Designing a nanobody against a UPF0033 domain protein

How can a binder cover a surface where greasy and charged side chains lie side by side? Burying the greasy ones tends to help, while burying a charge without a partner costs energy. The strands and loops of this site, on a UPF0033 domain-containing protein from Pseudomonadota, pose that problem.

Target: MADSPEIAHFLDISNDICPMTFVKTKLFLERLDAGALLDVRLKGPEPLNNVPRSVRDHGHEILSLAPEDPARPETDAPHRLVIRKTA

Starting nanobody: QLQLVESGGGLVQAGGSLRLSCTASGFTFIMGWFRQGPGKEREFVASILVSAGHTNYADSVKGRFTISRDNAKNTLYLQMNSLKSEDTAVYYCAAREPKEGPAGLRPGEYDYWGKGTRVTVSS

The two are predicted to dock like this:
């Protein structure tokens, strides 16, 4: 009981389109224990807007959202969204 | 292919401090430190989620060790304070590339390993 490390998981949705982007993210989060981290690779103006909003709407915490490569900040390049699953 | 190079190991008296470094050549998902003492299995020490900077520690090192990363230098650090003889081990830098599956405490969850750097704590 004393060790509940925040296990990290990775999900790549950079080749998906809405609504599958947030559906996959939501379903993945539903399988995780509270406190787990999900690191999501995504791109495109719609997923970058919709997935973080949907995650917040479902009560989970956004730890960060940033370009995967700082030299490639455009919305069509990959970004990383890190989410903490809340109880 | 990702390459990991550790440095900073050595001999230190109990109660002392050391700082380990590990330089990585590429993007990673999670990085960590593991250690292997004489006659023991490799055990988890600390990890950091690269994109968010979130950290985990083994209970045996909490409050004494600090993992950190310098993104500009692509370098992972382990600051080890209040060292004890039980901390004597070869310390390994490890990294996991972005792929599905859990990444945390088990060595098998990490794809790349450095050659290790020896830390000896004398009493």
């Amino acid at each position: 009981m004393a060790d509940s490390p925040e296990i990290a998981h990775f999900l790549d949705i950079s080749n998906d389109i809405c609504p599958m982007t947030f559906v996959k993210t939501k379903l993945f989060l539903e399988r995780l224990d509270a406190g787990a981290l999900l690191d999501v690779r995504l791109k495109g103006p719609e997923p970058l807007n919709n997935v973080p909003r949907s995650v917040r709407d479902h009560g989970h915490e956004i730890l960060s959202l940033a370009p995967e490569d700082p030299a490639r900040p455009e919305t069509d390049a990959p970004h990383r969204l890190v989410i903490r699953k809340t109880a | 292919q990702l390459q990991l190079v550790e440095s900073g190991g050595g001999l230190v008296q109990a109660g002392g401090s050391l700082r380990l470094s590990c330089t990585a050549s590429g993007f990673t998902f999670i990085m960590g430190w593991f250690r292997q003492g004489p006659g023991k299995e490799r055990e988890f020490v600390a990890s950091i989620l690269v994109s968010a900077g979130h950290t985990n520690y083994a209970d045996s090192v909490k409050g004494r060790f600090t993992i950190s990363r310098d993104n500009a230098k692509n370098t992972l650090y382990l600051q080890m304070n209040s060292l004890k003889s039980e901390d004597t081990a070869v310390y390994y830098c490890a990294a996991r590339e972005p792929k599905e599956g859990p990444a945390g405490l088990r060595p098998g969850e990490y794809d790349y390993w450095g050659k290790g750097t020896r830390v000896t704590v004398s009493s």

All structures and binding effects here are computed, and none has been tested by experiment. Numbering runs sequentially along each chain, with no antibody scheme, and residues belong to the binder unless marked as the target's. Each mutant is made from and compared with the reference, the best design so far.

Problem: What does G104->A do to the starting design?

Solution: The mutant outperforms it in silico and becomes the reference. Alanine, like glycine, only grazes target I7. Elsewhere, the S51 backbone gains a hydrogen bond to target S64, and N56 loses one to the backbone of target E6. Local contacts explain little, though alanine may stiffen the loop.

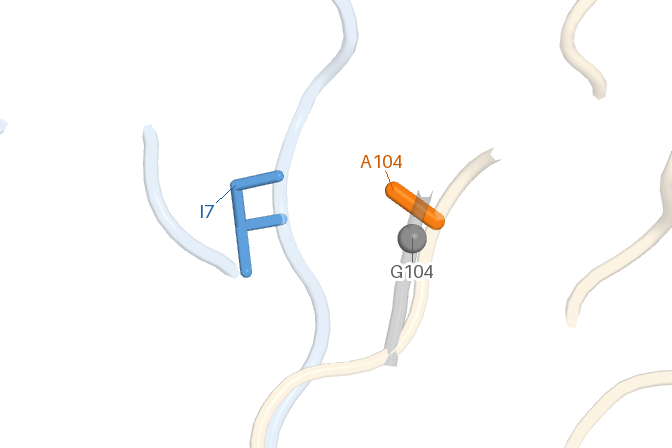
G104->A beside target I7, with the old side chain gray, the new one orange and target residues blue. Each close-up shows one of several predicted models, with close polar atoms joined by dashes; some don't hold up in repeat predictions, and the text doesn't count them.

Problem: How does A52->M + K99->F fare?

Solution: The calculation strongly disfavors it. Methionine keeps alanine's contact with target V82 and reaches target L63, but the S51 bond to target S64 disappears. Position 99 still only brushes target F10. Crowding at 52 is plausible, though neither mutation is isolated.

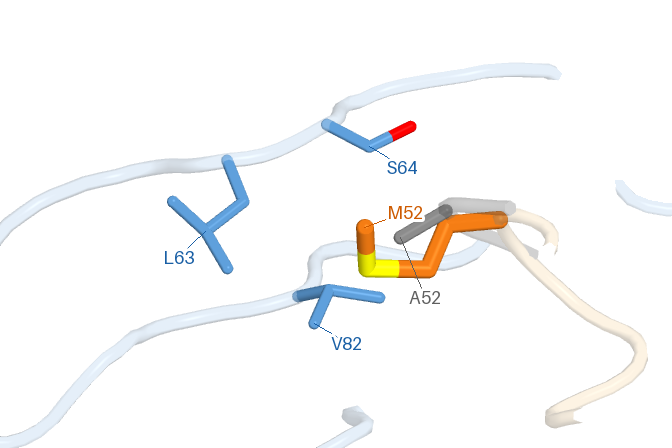
A52->M with target L63, S64 and V82.

Problem: What follows from F27->E + R106->G?

Solution: This mutant is more likely to bind, by the model, and both mutations are kept. F27 lies against the acidic target residues E68 and D69, whereas glutamate forms a salt bridge with target R41, which may outweigh the like charge of target E68 nearby. Position 106 has no lasting contact either way, but neighboring L105 gains a backbone-to-backbone hydrogen bond with target E6. Either mutation could be responsible.

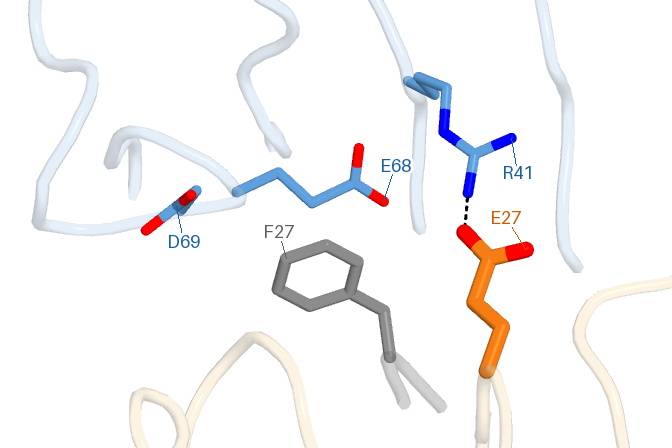
F27->E with target R41, E68 and D69.

Problem: What is the effect of A52->G?

Solution: The calculation finds about no difference, so alanine stays. Glycine gives up target V82 and just skims target S64, while E27 gains a salt bridge with target R80. The methyl group seems dispensable, or its loss is offset.

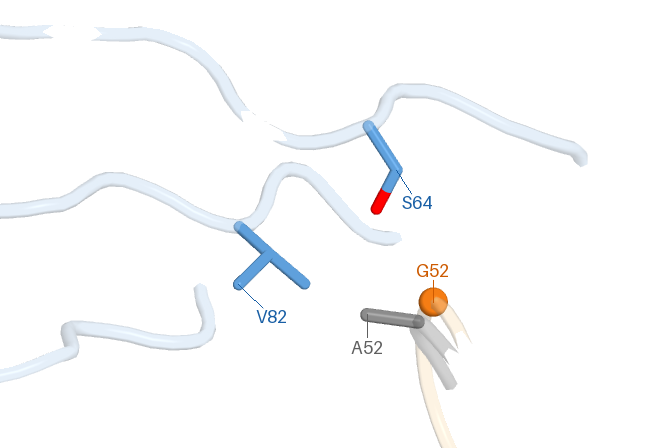
A52->G with target S64 and V82.

Problem: How does K99->S + A104->G compare?

Solution: It underperforms in silico. In the reference, A104 now rests on target P5. Glycine loses that contact, and L105 trades its backbone bond with target E6 for contact with target P5. Position 99 hardly meets target F10 either way, so the return to glycine is the likelier cause, consistent with the earlier gain from alanine.

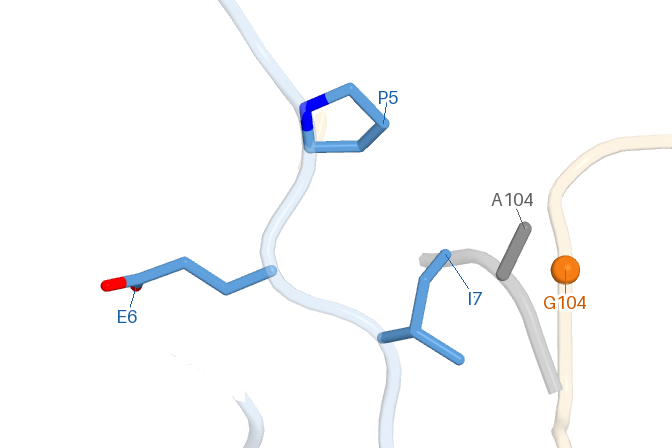
A104->G with target P5, E6 and I7.

Problem: What happens with R96->I + L105->I?

Solution: The calculation favors this mutant, which becomes the reference. I105 keeps leucine's backbone bond with target E6 and its contact with target A8, while neither residue at 96 steadily touches the target. H54 exchanges target E6 for target L63, A72 meets target P70, and D59 nears the like-charged target D3. The β-branched isoleucines may adjust the loop's shape, but their effects cannot be separated.

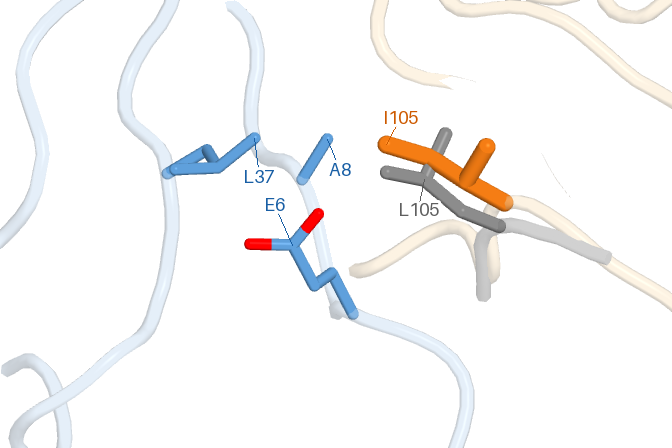
L105->I with target E6, A8 and L37.

Problem: Where does A103->D + I105->M lead?

Solution: By the model, binding is far less likely. The backbone bonds from 103 to target A8 and from 105 to target E6 both vanish. The binder shifts, placing methionine against target F28 and R31 and breaking the E27 salt bridge. Backbone pairing probably helps hold the binder in register.

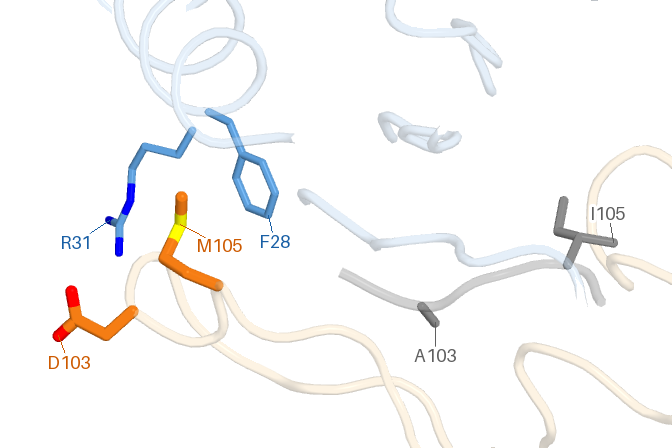
A103->D + I105->M with target F28 and R31, the old binder overlaid on the new pose.

Problem: What does the model make of F29->Y + A52->L?

Solution: The mutant underperforms badly in silico. In the reference, F29 nestles among target A8, H9, F10 and D39, and A52 touches target V82, but the mutant cannot be placed reliably. The added hydroxyl or the larger leucine may not fit, though there are no contacts to judge by.

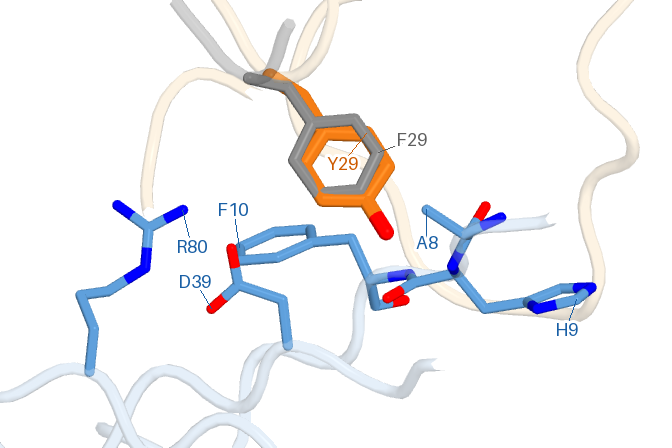
F29->Y with target A8, H9, F10, D39 and R80.

Problem: How does P102->V fare?

Solution: It is disfavored by the calculation. Proline's contact with target H9 gives way to a backbone bond with target A8, and contacts with target L63 and P70 are lost as others form. Proline's rigid ring may be worth more than the extra hydrogen bond.

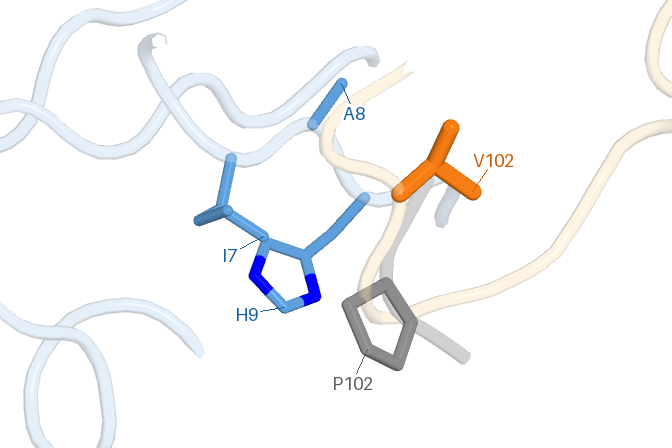
P102->V with target I7, A8 and H9.

Problem: What comes of A52->W + A103->V?

Solution: The model rates it less likely to bind. Valine preserves the backbone bond with target A8. Tryptophan spreads beyond target V82 to target L37, L63 and S64, while H54 loses both leucines. The large ring seems to displace its neighbor, although valine may share the cost.

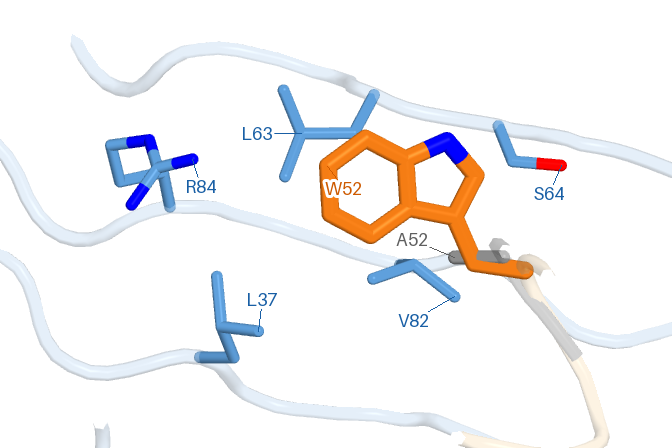
A52->W with target L37, L63, S64, V82 and R84.

Problem: What does A103->Y do?

Solution: It underperforms by a wide margin in silico. Tyrosine loses the backbone bond and merely grazes target A8, and the binder moves, losing the A104 contact with target P5 and the A72 contact with target P70. A bulky ring apparently prevents the close approach that backbone pairing requires.

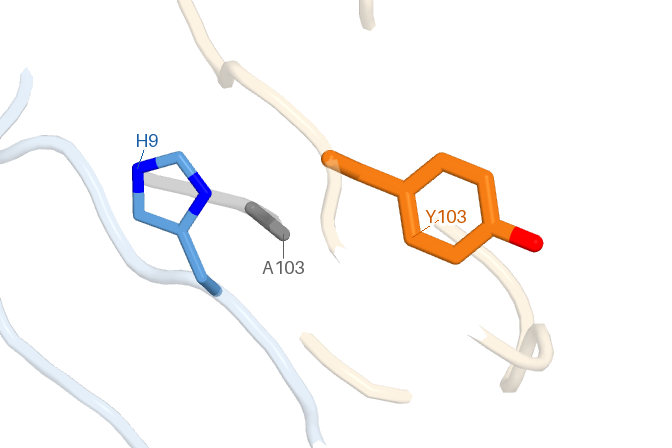
A103->Y near target H9, the old binder overlaid on the new pose.

Problem: How does A104->V compare?

Solution: It is about level with the reference in silico, and alanine stays. Valine keeps target P5 and adds target I7, while P107 reaches target A2. The extra nonpolar contact brings no clear predicted benefit.

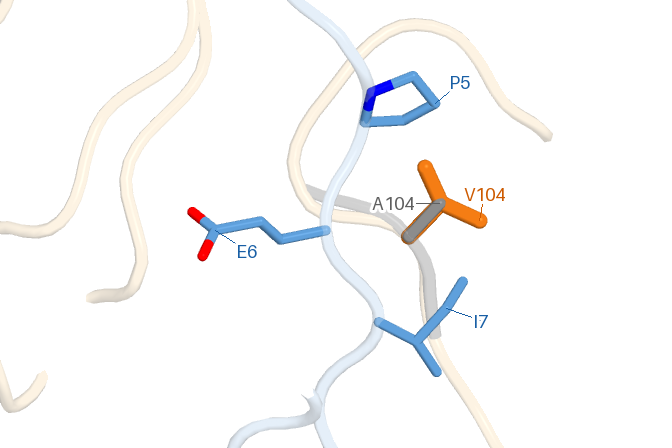
A104->V with target P5, E6 and I7.

Problem: What is the result of P98->R?

Solution: The mutant is much less likely to bind, by the model. Arginine lies on target F10 as proline does, but the E27 salt bridge and the A72 contact with target P70 are gone. Replacing a rigid ring with a flexible, charged chain may unsettle the loop and the wider fit.

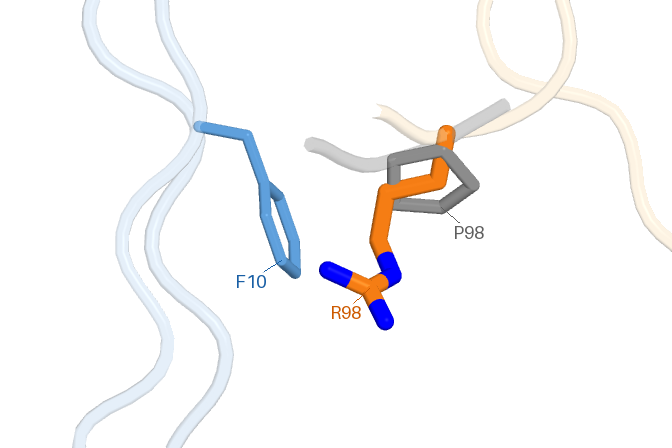
P98->R beside target F10.

Problem: What happens with L49->I + S51->Y?

Solution: The calculation heavily disfavors the pair. Position 49 remains in only light contact. Serine's hydrogen bond to target D39 is replaced by bonds from Y51 to target S64 and the backbone of target E68, and I105 loses its pairing with target E6. Tyrosine may be too long for a spot that suits a short hydroxyl, but it is not tested alone.

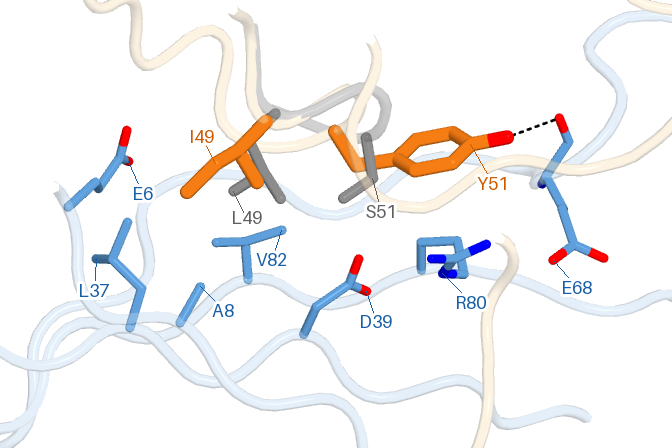
L49->I + S51->Y with target E6, A8, L37, D39, E68, R80 and V82.

Problem: How does A104->I + G106->K fare?

Solution: In silico it greatly underperforms. Where glycine only brushes target P5, lysine forms a salt bridge with target D3. However, the binder shifts, isoleucine loosens the contact with target P5, and contacts with target L63 and P70 are lost. The new charge pair seems not to repay the disturbed fit.

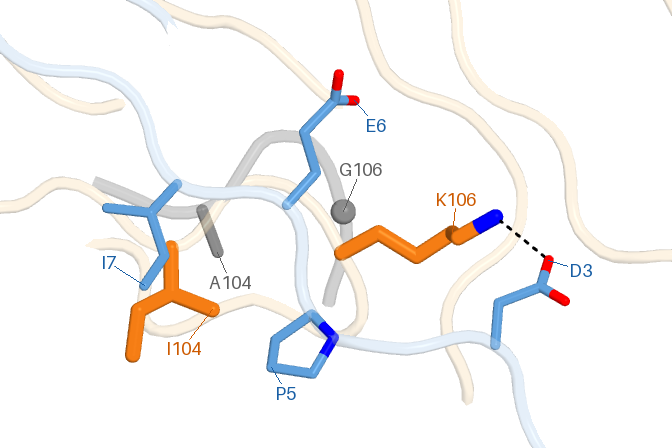
A104->I + G106->K with target D3, P5, E6 and I7.

Problem: What follows from F29->G?

Solution: Binding becomes far less likely, by the model, which finds no dependable placement. Glycine has no side chain to cover target A8, H9, F10 and D39, suggesting that the phenyl ring is an anchor.

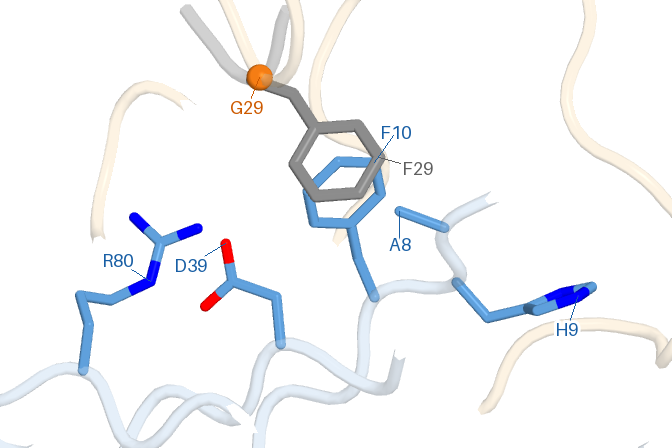
F29->G with target A8, H9, F10, D39 and R80.

Problem: What does E27->A + L49->M do?

Solution: It is strongly disfavored by the calculation. Alanine touches target E68 but cannot form the salt bridge with target R41. Methionine settles more firmly than leucine on target A8, L37 and D39, and new hydrogen bonds appear elsewhere, while S51 loses target R80 and H54 loses target L63. The missing salt bridge is a plausible cause, though methionine may contribute.

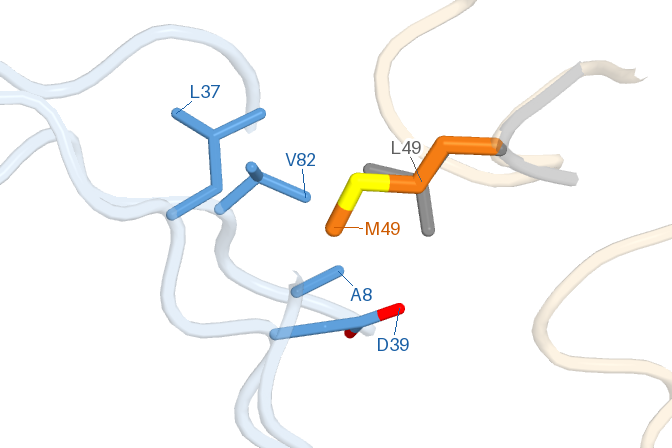
L49->M with target A8, L37, D39 and V82.

The best design carries F27->E + R96->I + G104->A + L105->I + R106->G. It far outperforms the start in silico, and its interface is predicted with confidence.

Final nanobody: QLQLVESGGGLVQAGGSLRLSCTASGETFIMGWFRQGPGKEREFVASILVSAGHTNYADSVKGRFTISRDNAKNTLYLQMNSLKSEDTAVYYCAAIEPKEGPAAIGPGEYDYWGKGTRVTVSS

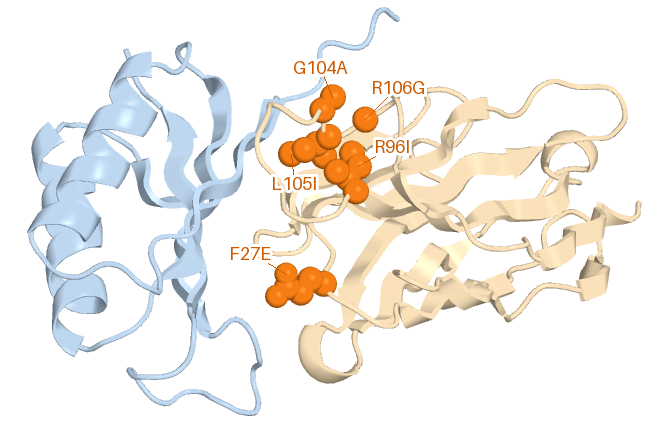
The final complex, with the target pale blue, the binder pale orange and side chains that differ from the start as orange spheres.

For this target, the predictions favor a phenyl ring at 29 over target A8, H9, F10 and D39, and a loop whose backbone pairs with target A8 and E6 through positions 103 and 105. That loop does best with prolines at 98 and 102, a small residue at 103, and alanine or valine at 104 against target P5. Glutamate at 27 facing target R41, glycine at 106 and isoleucines at 96 and 105 are also favored, though only as parts of paired mutations. Across the strands, the favored design keeps a short hydroxyl at 51 for target D39, a small residue at 52, and H54 against target L37, L63 and R84.

The predictions argue against removing the ring at 29, replacing those prolines or putting a large side chain at 103, and less certainly against bulk at 51 or 52. They give little reason to add contacts at the expense of the existing fit.